Student: The target is the mitochondrial inner membrane protease ATP23 from Eurotiomycetidae.

Target sequence: MTGSESQSQSQSQSQSAANDAGTNAQDAGKKSGYVPGDDAWTICKNLYTYLKGDMSLEDQKRFRFDSEKRNEAADCKRCEESRDYLLQYSPIIRFLQDNIRQLGGNVTSENIFCRRCDEDTKIGGGFDPNYGIVICANQQRVRNHVEDTMAHEMVHLYDYLRFKVDWSGQNLRHAACAEVSANECFRYLIFI

Starting binder: NFPFDMFPDLEVQREETYGDYSFYAVRVDLDDGTYYIRVLVFRDGEFQEVYPTDDLDYIVRLYQ

Predicted starting complex, target first:
Amino acid sequence: MTGSESQSQSQSQSQSAANDAGTNAQDAGKKSGYVPGDDAWTICKNLYTYLKGDMSLEDQKRFRFDSEKRNEAADCKRCEESRDYLLQYSPIIRFLQDNIRQLGGNVTSENIFCRRCDEDTKIGGGFDPNYGIVICANQQRVRNHVEDTMAHEMVHLYDYLRFKVDWSGQNLRHAACAEVSANECFRYLIFI
Amino acid sequence: NFPFDMFPDLEVQREETYGDYSFYAVRVDLDDGTYYIRVLVFRDGEFQEVYPTDDLDYIVRLYQ
């Protein structure tokens, strides 16, 4: 899965021919583009045009964005099923849940959200103390990636709660470190 | 399903299924005589994703 995100924009040595196709006489001097439409034939034609490298970079982004919107419901459903399975059966997730509870927090399916994230962010998820944990469902196709993302964000939640406990005990240095890390991660997701 | 027979520049090399998903390793012939392989993913006949790899088995495992 990680390769597909980086590969969709600049792939294979043969893909370089796509940038040349719009300049020769047999191409009539202009590059084919993305055609808006939700009907099956238009989607097929856009896929063909995309595969041939006959789209500008802007149209390639549009093609991927529209494909991600079409897949959003299925991606989010799969993400939620993985989330719920991991909350119940994953030893590392349950370990983190237990540690978070000891600090007075709680992590359930009600504060872990699966969403479509902008492909430009290229992050798997985020944590915000006010909104909870987000998993970028369109960037997570296997349970292992969901587990890694959940665990990563739960560590940020743990650090945030630990920061609150230490702040009550007047540990200013620890509080500053935890706050910076959490804010940087979540700012990317807010702008989607 | 995608009409591969209407696009002669696309040649299905392998096909796999898992659940509602179909996976195709597709050779794409370019106008300059070169080619590359892409893996296409469909669910219930509708296009889902394209991966710039020739490793079909790896992509199928991502959905298992």

Tutor: Every structure and effect on binding here is a computed prediction, not a measurement.

Student: Is binding impaired by Phe7→Trp in the binder?

Tutor: No, it's predicted to be preserved. Both rings at this loop position rest against target Trp41 and Tyr48. Tryptophan also reaches target Cys44 and Lys45, to no evident benefit. The starting design remains the reference, our best so far.

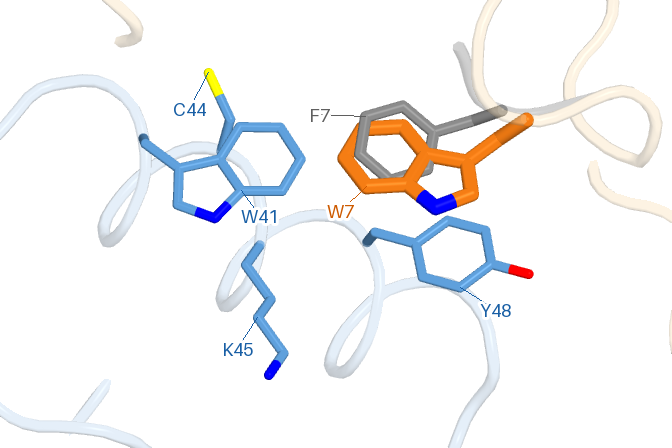
Phe7→Trp, with the old side chain gray, the new one orange, and target Trp41, Cys44, Lys45 and Tyr48 blue. In every panel, a dashed line is a polar contact in that particular model; the text counts only contacts that most of the models share.

Student: How do Asp9→Tyr, Asp32→Phe and Gln48→Thr affect recognition of the target?

Tutor: Predicted recognition suffers badly, so the reference stays. Binder Asp9 had bonded to target Tyr48 and Lys52, and binder Gln48 to target Asn71, while binder Asp32 had no steady partner. Losing those polar links may matter, but the mutant cannot be placed reliably, so its contacts are unknown.

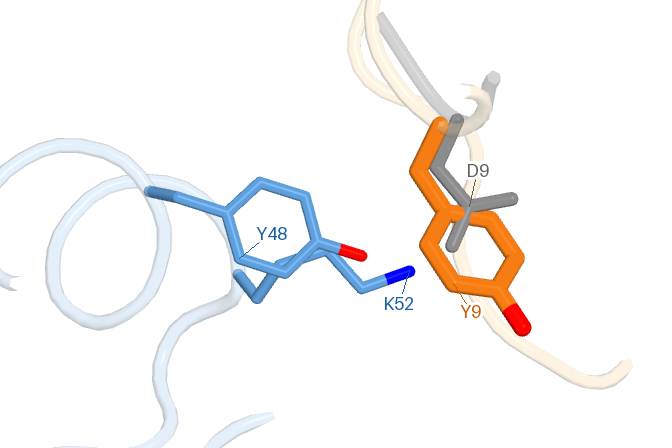
Asp9→Tyr beside target Tyr48 and Lys52, with the mutant laid onto the earlier pose.

Student: Would Glu49→Arg be worth keeping?

Tutor: Yes, modelled binding improves, making this the reference. This fourth-strand position trades a salt bridge with target Arg141 for bridges with target Glu68 and Asp75, suggesting that a positive charge suits that acidic helix face. Binder Leu62 also gains a backbone hydrogen bond to target Val142.

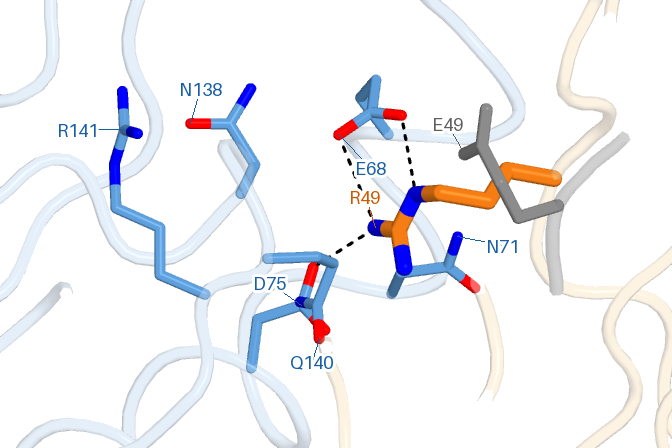
Glu49→Arg among target Glu68, Asp75 and Arg141.

Student: Does the mutant with Phe7→Leu, Arg38→Glu and Arg61→Pro weaken or strengthen the association?

Tutor: It's predicted to weaken it greatly, and is dropped. The binder shifts, and its Leu7 loses the ring's contacts with target Trp41 and Tyr48. Binder position 38, on the third strand, leaves target Leu51 for Tyr50 and Arg64. Proline may also strain the binder's second helix, though no swap can be blamed alone.

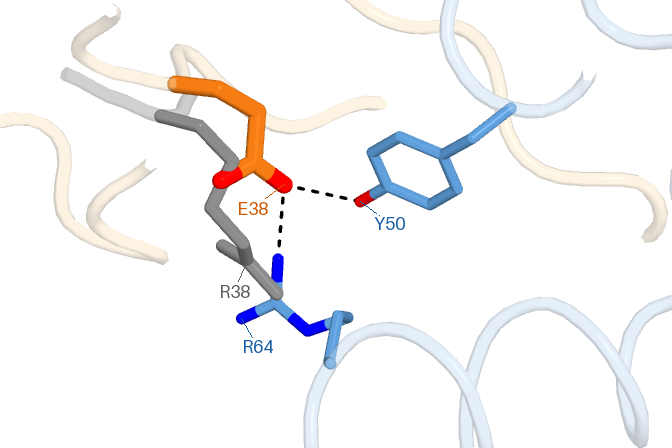
Arg38→Glu near target Tyr50 and Arg64, with the old binder laid onto the new pose.

Student: Is the Tyr36→Arg mutant a stronger binder?

Tutor: No, it's expected to bind about as well, so the reference stands. Either residue on the binder's third strand hydrogen-bonds to the backbone of target Leu51, which may explain the tie.

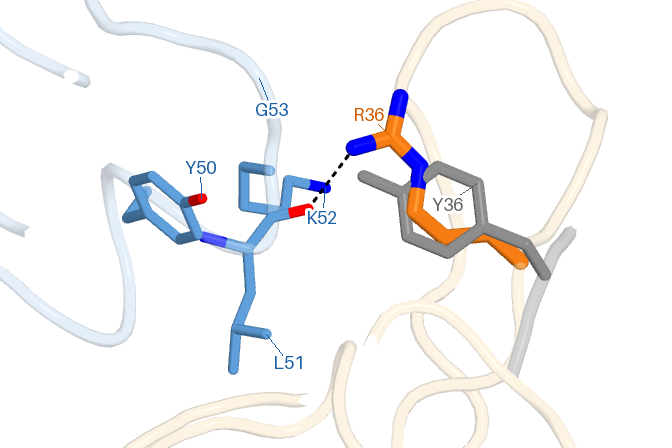
Tyr36→Arg beside target Tyr50, Leu51, Lys52 and Gly53.

Student: Evaluate the effect on affinity of Tyr36→Arg with Val50→Ile and Pro52→Phe.

Tutor: Computed affinity increases, and all three enter the reference. Binder Ile50, on the fourth strand, meets target Leu47 and Tyr50, where valine met Tyr50 and Leu51. In a binder loop, Phe52 grazes target Tyr50, whereas proline had no lasting contact. Binder Arg36 loses the bond to the target backbone, while binder Arg43 gains a salt bridge to target Asp75. Since Tyr36→Arg was neutral alone, the larger hydrophobic residues plausibly help.

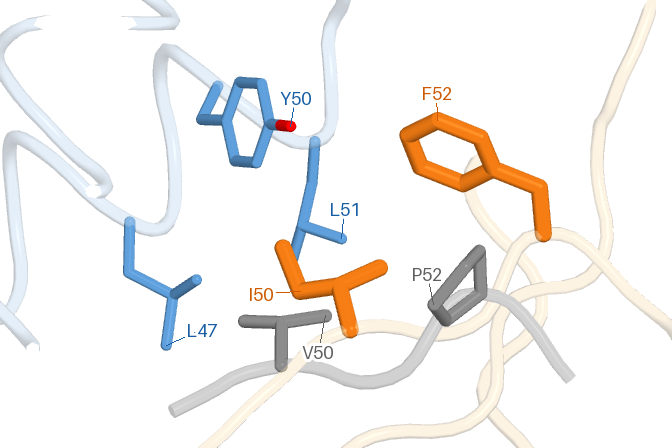
Val50→Ile and Pro52→Phe near target Leu47, Tyr50 and Leu51.

Student: Is binding impaired by Pro3→Phe, Arg38→Asn and Tyr58→Arg?

Tutor: Not at all; predicted binding is enhanced, and this becomes the reference. In the binder's first helix, Phe3 covers target Cys44, Leu47 and Leu51, where proline reached only Cys44. Binder Asn38 largely withdraws from target Leu51. In the binder's second helix, Arg58 pairs with target Glu119, where tyrosine had no partner. Both hydrophobic coverage and charge pairing could contribute, and the whole binder repositions too.

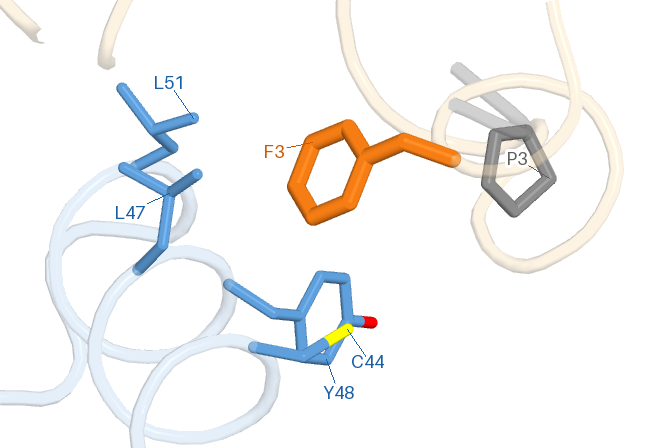
Pro3→Phe against target Cys44, Leu47, Tyr48 and Leu51, with the old binder laid onto the new pose.

Student: Help me understand what Val26→Glu, Asn38→Tyr and Arg49→Asn do to recognition.

Tutor: Recognition suffers in the prediction, so the reference holds. The pose moves, and binder Tyr38 gains target Leu47 and Leu51 while binder Phe3 loses them. On the binder's second strand, Glu26 gives up valine's contact with target Leu51, and binder Asn49 lacks the bridge to target Asp75. These losses probably outweigh the new packing.

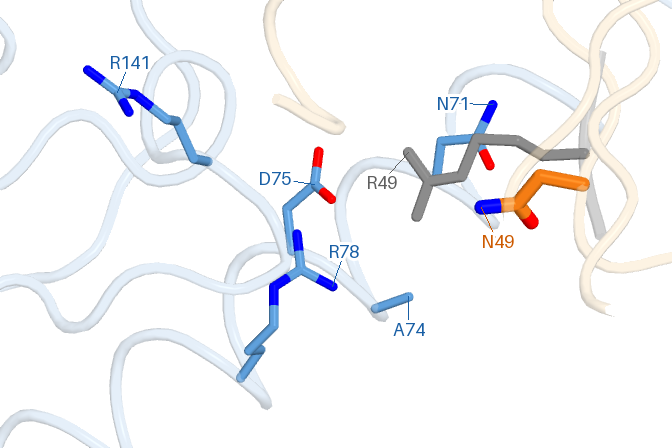
Arg49→Asn near target Asn71, Asp75, Arg78 and Arg141.

Student: If Leu10→Gly, Asn38→Ser and Phe52→Ile were adopted, would they be worth keeping?

Tutor: Not especially; modelled binding barely changes, and they aren't kept. The binder's Gly10 loses leucine's loop contacts with target Tyr48, Leu51 and Lys52, while its Ser38 picks up target Leu47. Binder Ile52 retains target Tyr50, Phe63 and Arg64, but not Ser67 and Glu68, which phenylalanine also reaches in the reference. Gains may offset losses, but the contacts don't clearly explain this tolerance.

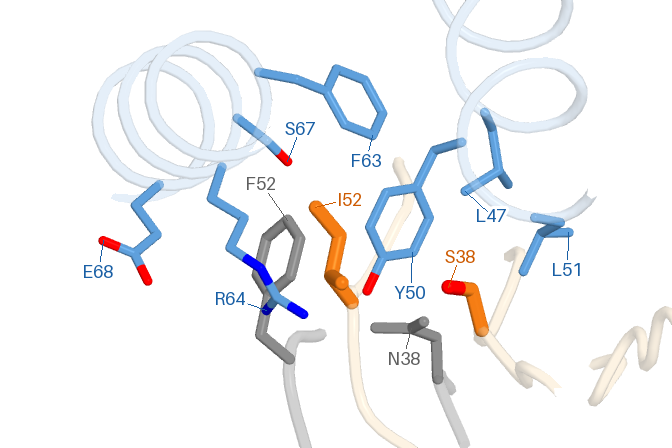
Phe52→Ile and Asn38→Ser with target Leu47, Tyr50, Phe63 and Arg64.

Student: Do Arg36→Tyr, Arg49→Gln and Leu62→Arg weaken or strengthen the association?

Tutor: They sharply weaken the predicted association, leaving the reference unchanged. Binder Tyr36 lacks the hydrogen bonds that arginine now makes to target Tyr50 and Gln60. Binder Gln49 loses target Asp75, which pairs instead with Arg62 on the binder's second helix, close to the target's positive Arg78. The binder shifts, and its Arg58 parts from target Glu119. The new bridge apparently cannot compensate.

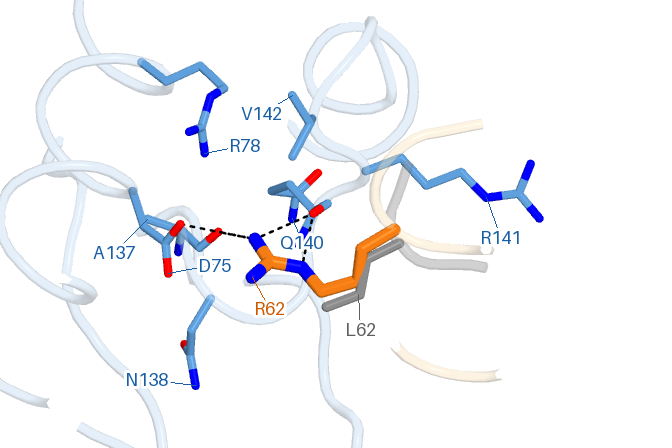
Leu62→Arg among target Asp75, Arg78, Asn138 and Val142.

Student: Is the mutant with Arg36→Tyr, Ile50→Ala and Leu62→Arg a stronger binder?

Tutor: No, it's predicted to be weaker, and is set aside. Binder Arg62 keeps leucine's contacts with target Gln139 and Arg141 and adds a bridge to Glu119. However, binder Tyr36 loses target Gln60, and binder Ala50 only brushes target Leu47, where isoleucine nestled against Leu47, Tyr50 and Phe63. Alanine may leave that patch underfilled.

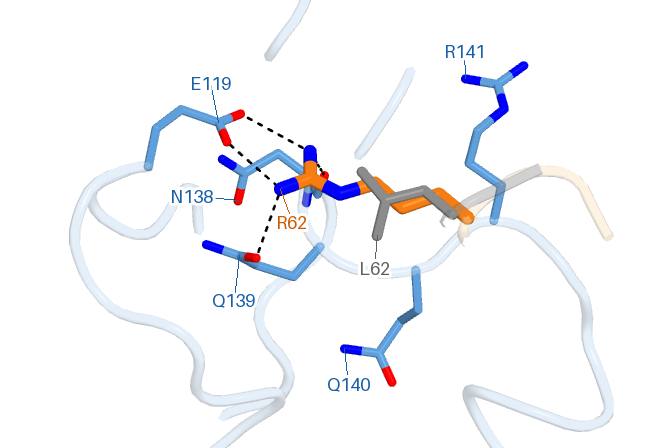
Leu62→Arg with target Glu119, Asn138, Gln139 and Arg141.

Student: Evaluate the effect of Phe3→Leu, Asn38→Phe and Arg49→Thr on affinity.

Tutor: Computed affinity decreases steeply, so we keep the reference. In an altered pose, binder Leu3 misses target Leu51, binder Phe38 finds no stable contact, and binder Thr49 hydrogen-bonds to target Asn71 instead of bridging to Asp75. Binder Asp9 also loses target Lys52, so broken charge pairs may contribute.

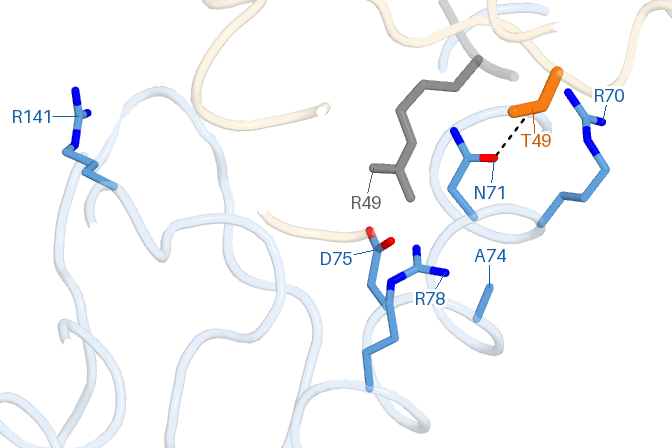
Arg49→Thr near target Asn71, Asp75 and Arg78.

Student: Is binding impaired by Leu10→Phe, Val28→Asp and Leu40→Ala?

Tutor: Yes, severely in the prediction, and the reference stays. Binder Phe10 keeps leucine's partners. In the binder's sheet, Asp28 leaves target Leu51 to hydrogen-bond with Tyr50, and binder Ala40 loses target Leu47 and Leu51. Binder Phe3 loses its hold there too. A charge and a shortened side chain probably suit this greasy surface poorly.

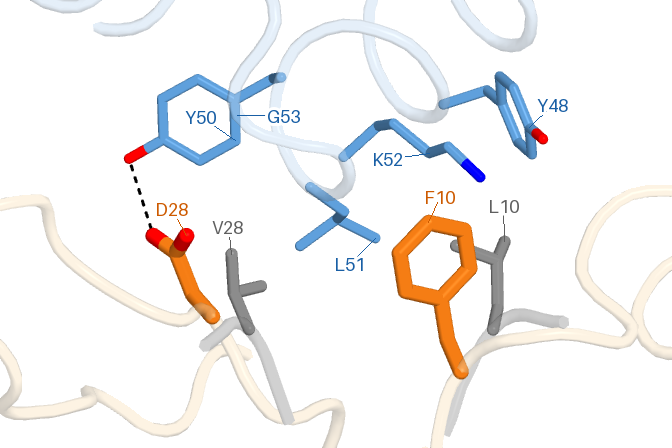
Leu10→Phe and Val28→Asp beside target Tyr48, Tyr50, Leu51 and Lys52.

Student: I wonder how Leu10→Trp affects recognition.

Tutor: Modelled recognition suffers, so the swap is dropped. Tryptophan keeps target Tyr48 and Leu51 but loses Lys52. Nearby, binder Asp9 loses its hydrogen bond to target Tyr48, and binder Phe7 leaves target Cys44. As glycine was tolerated here alongside other swaps, bulk disturbing the loop seems likelier than a strict need for leucine.

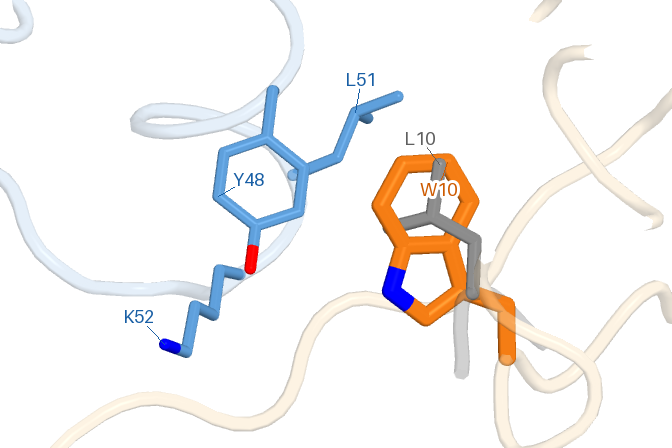
Leu10→Trp with target Tyr48, Leu51 and Lys52.

Student: Would Phe3→Met, Ile50→Tyr and Phe52→Met be worth keeping?

Tutor: No, predicted binding declines greatly. Binder Met3 loses the ring's contacts with target Cys44, Leu47 and Leu51. The binder's new Tyr50 reaches target Ile43 and Ser67 but loses target Tyr50 and the backbone bond to Asn71. Binder Met52 no longer reaches target Ser67 or Glu68. Shape seems to matter as well as hydrophobicity.

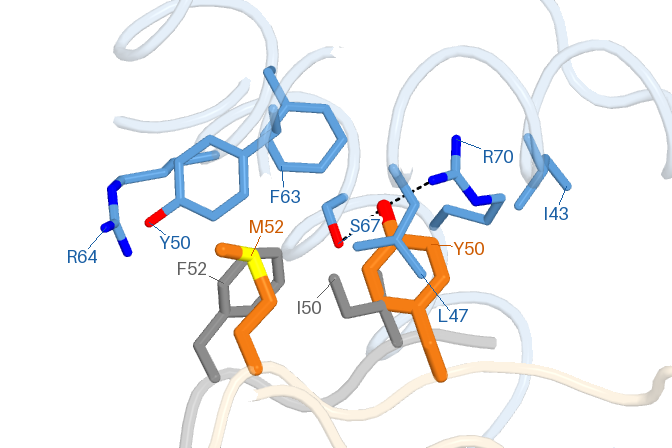
Ile50→Tyr and Phe52→Met among target Ile43, Leu47, Tyr50, Phe63 and Ser67.

Student: Which design is best overall?

Tutor: The reference carrying Pro3→Phe, Tyr36→Arg, Arg38→Asn, Glu49→Arg, Val50→Ile, Pro52→Phe and Tyr58→Arg. It's predicted to bind far better than the start, with a confidently modelled interface.

Its sequence: NFFFDMFPDLEVQREETYGDYSFYAVRVDLDDGTYRINVLVFRDGEFQRIYFTDDLDRIVRLYQ

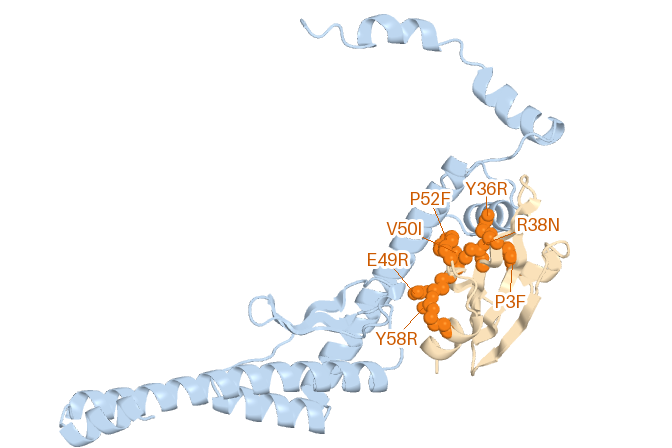
The final complex, with the target pale blue, the binder pale orange and side chains changed from the start as orange spheres.

Student: What does this target want from a binder?

Tutor: The predictions favor hydrophobic coverage of target Cys44, Leu47, Tyr48 and Leu51, supplied by the binder's aromatic Phe3, Phe7 and Phe47 and aliphatic Leu10, Val26, Val28 and Leu40. Binder Ile50 and Phe52 extend it over target Tyr50 and Phe63.

Around that patch, they favor an acid at binder position 9 for target Lys52, and arginines at binder positions 49 and 58 for target Asp75 and Glu119, with binder Arg36 hydrogen-bonding to target Tyr50 and Gln60. Only Glu49→Arg shows a benefit in isolation.

They disfavor tryptophan at binder position 10. Less certainly, because the swaps came in groups, they argue against acids at binder positions 26 and 28, alanine at 40 or 50, and giving up the binder's Phe3, Asp9 or Arg49.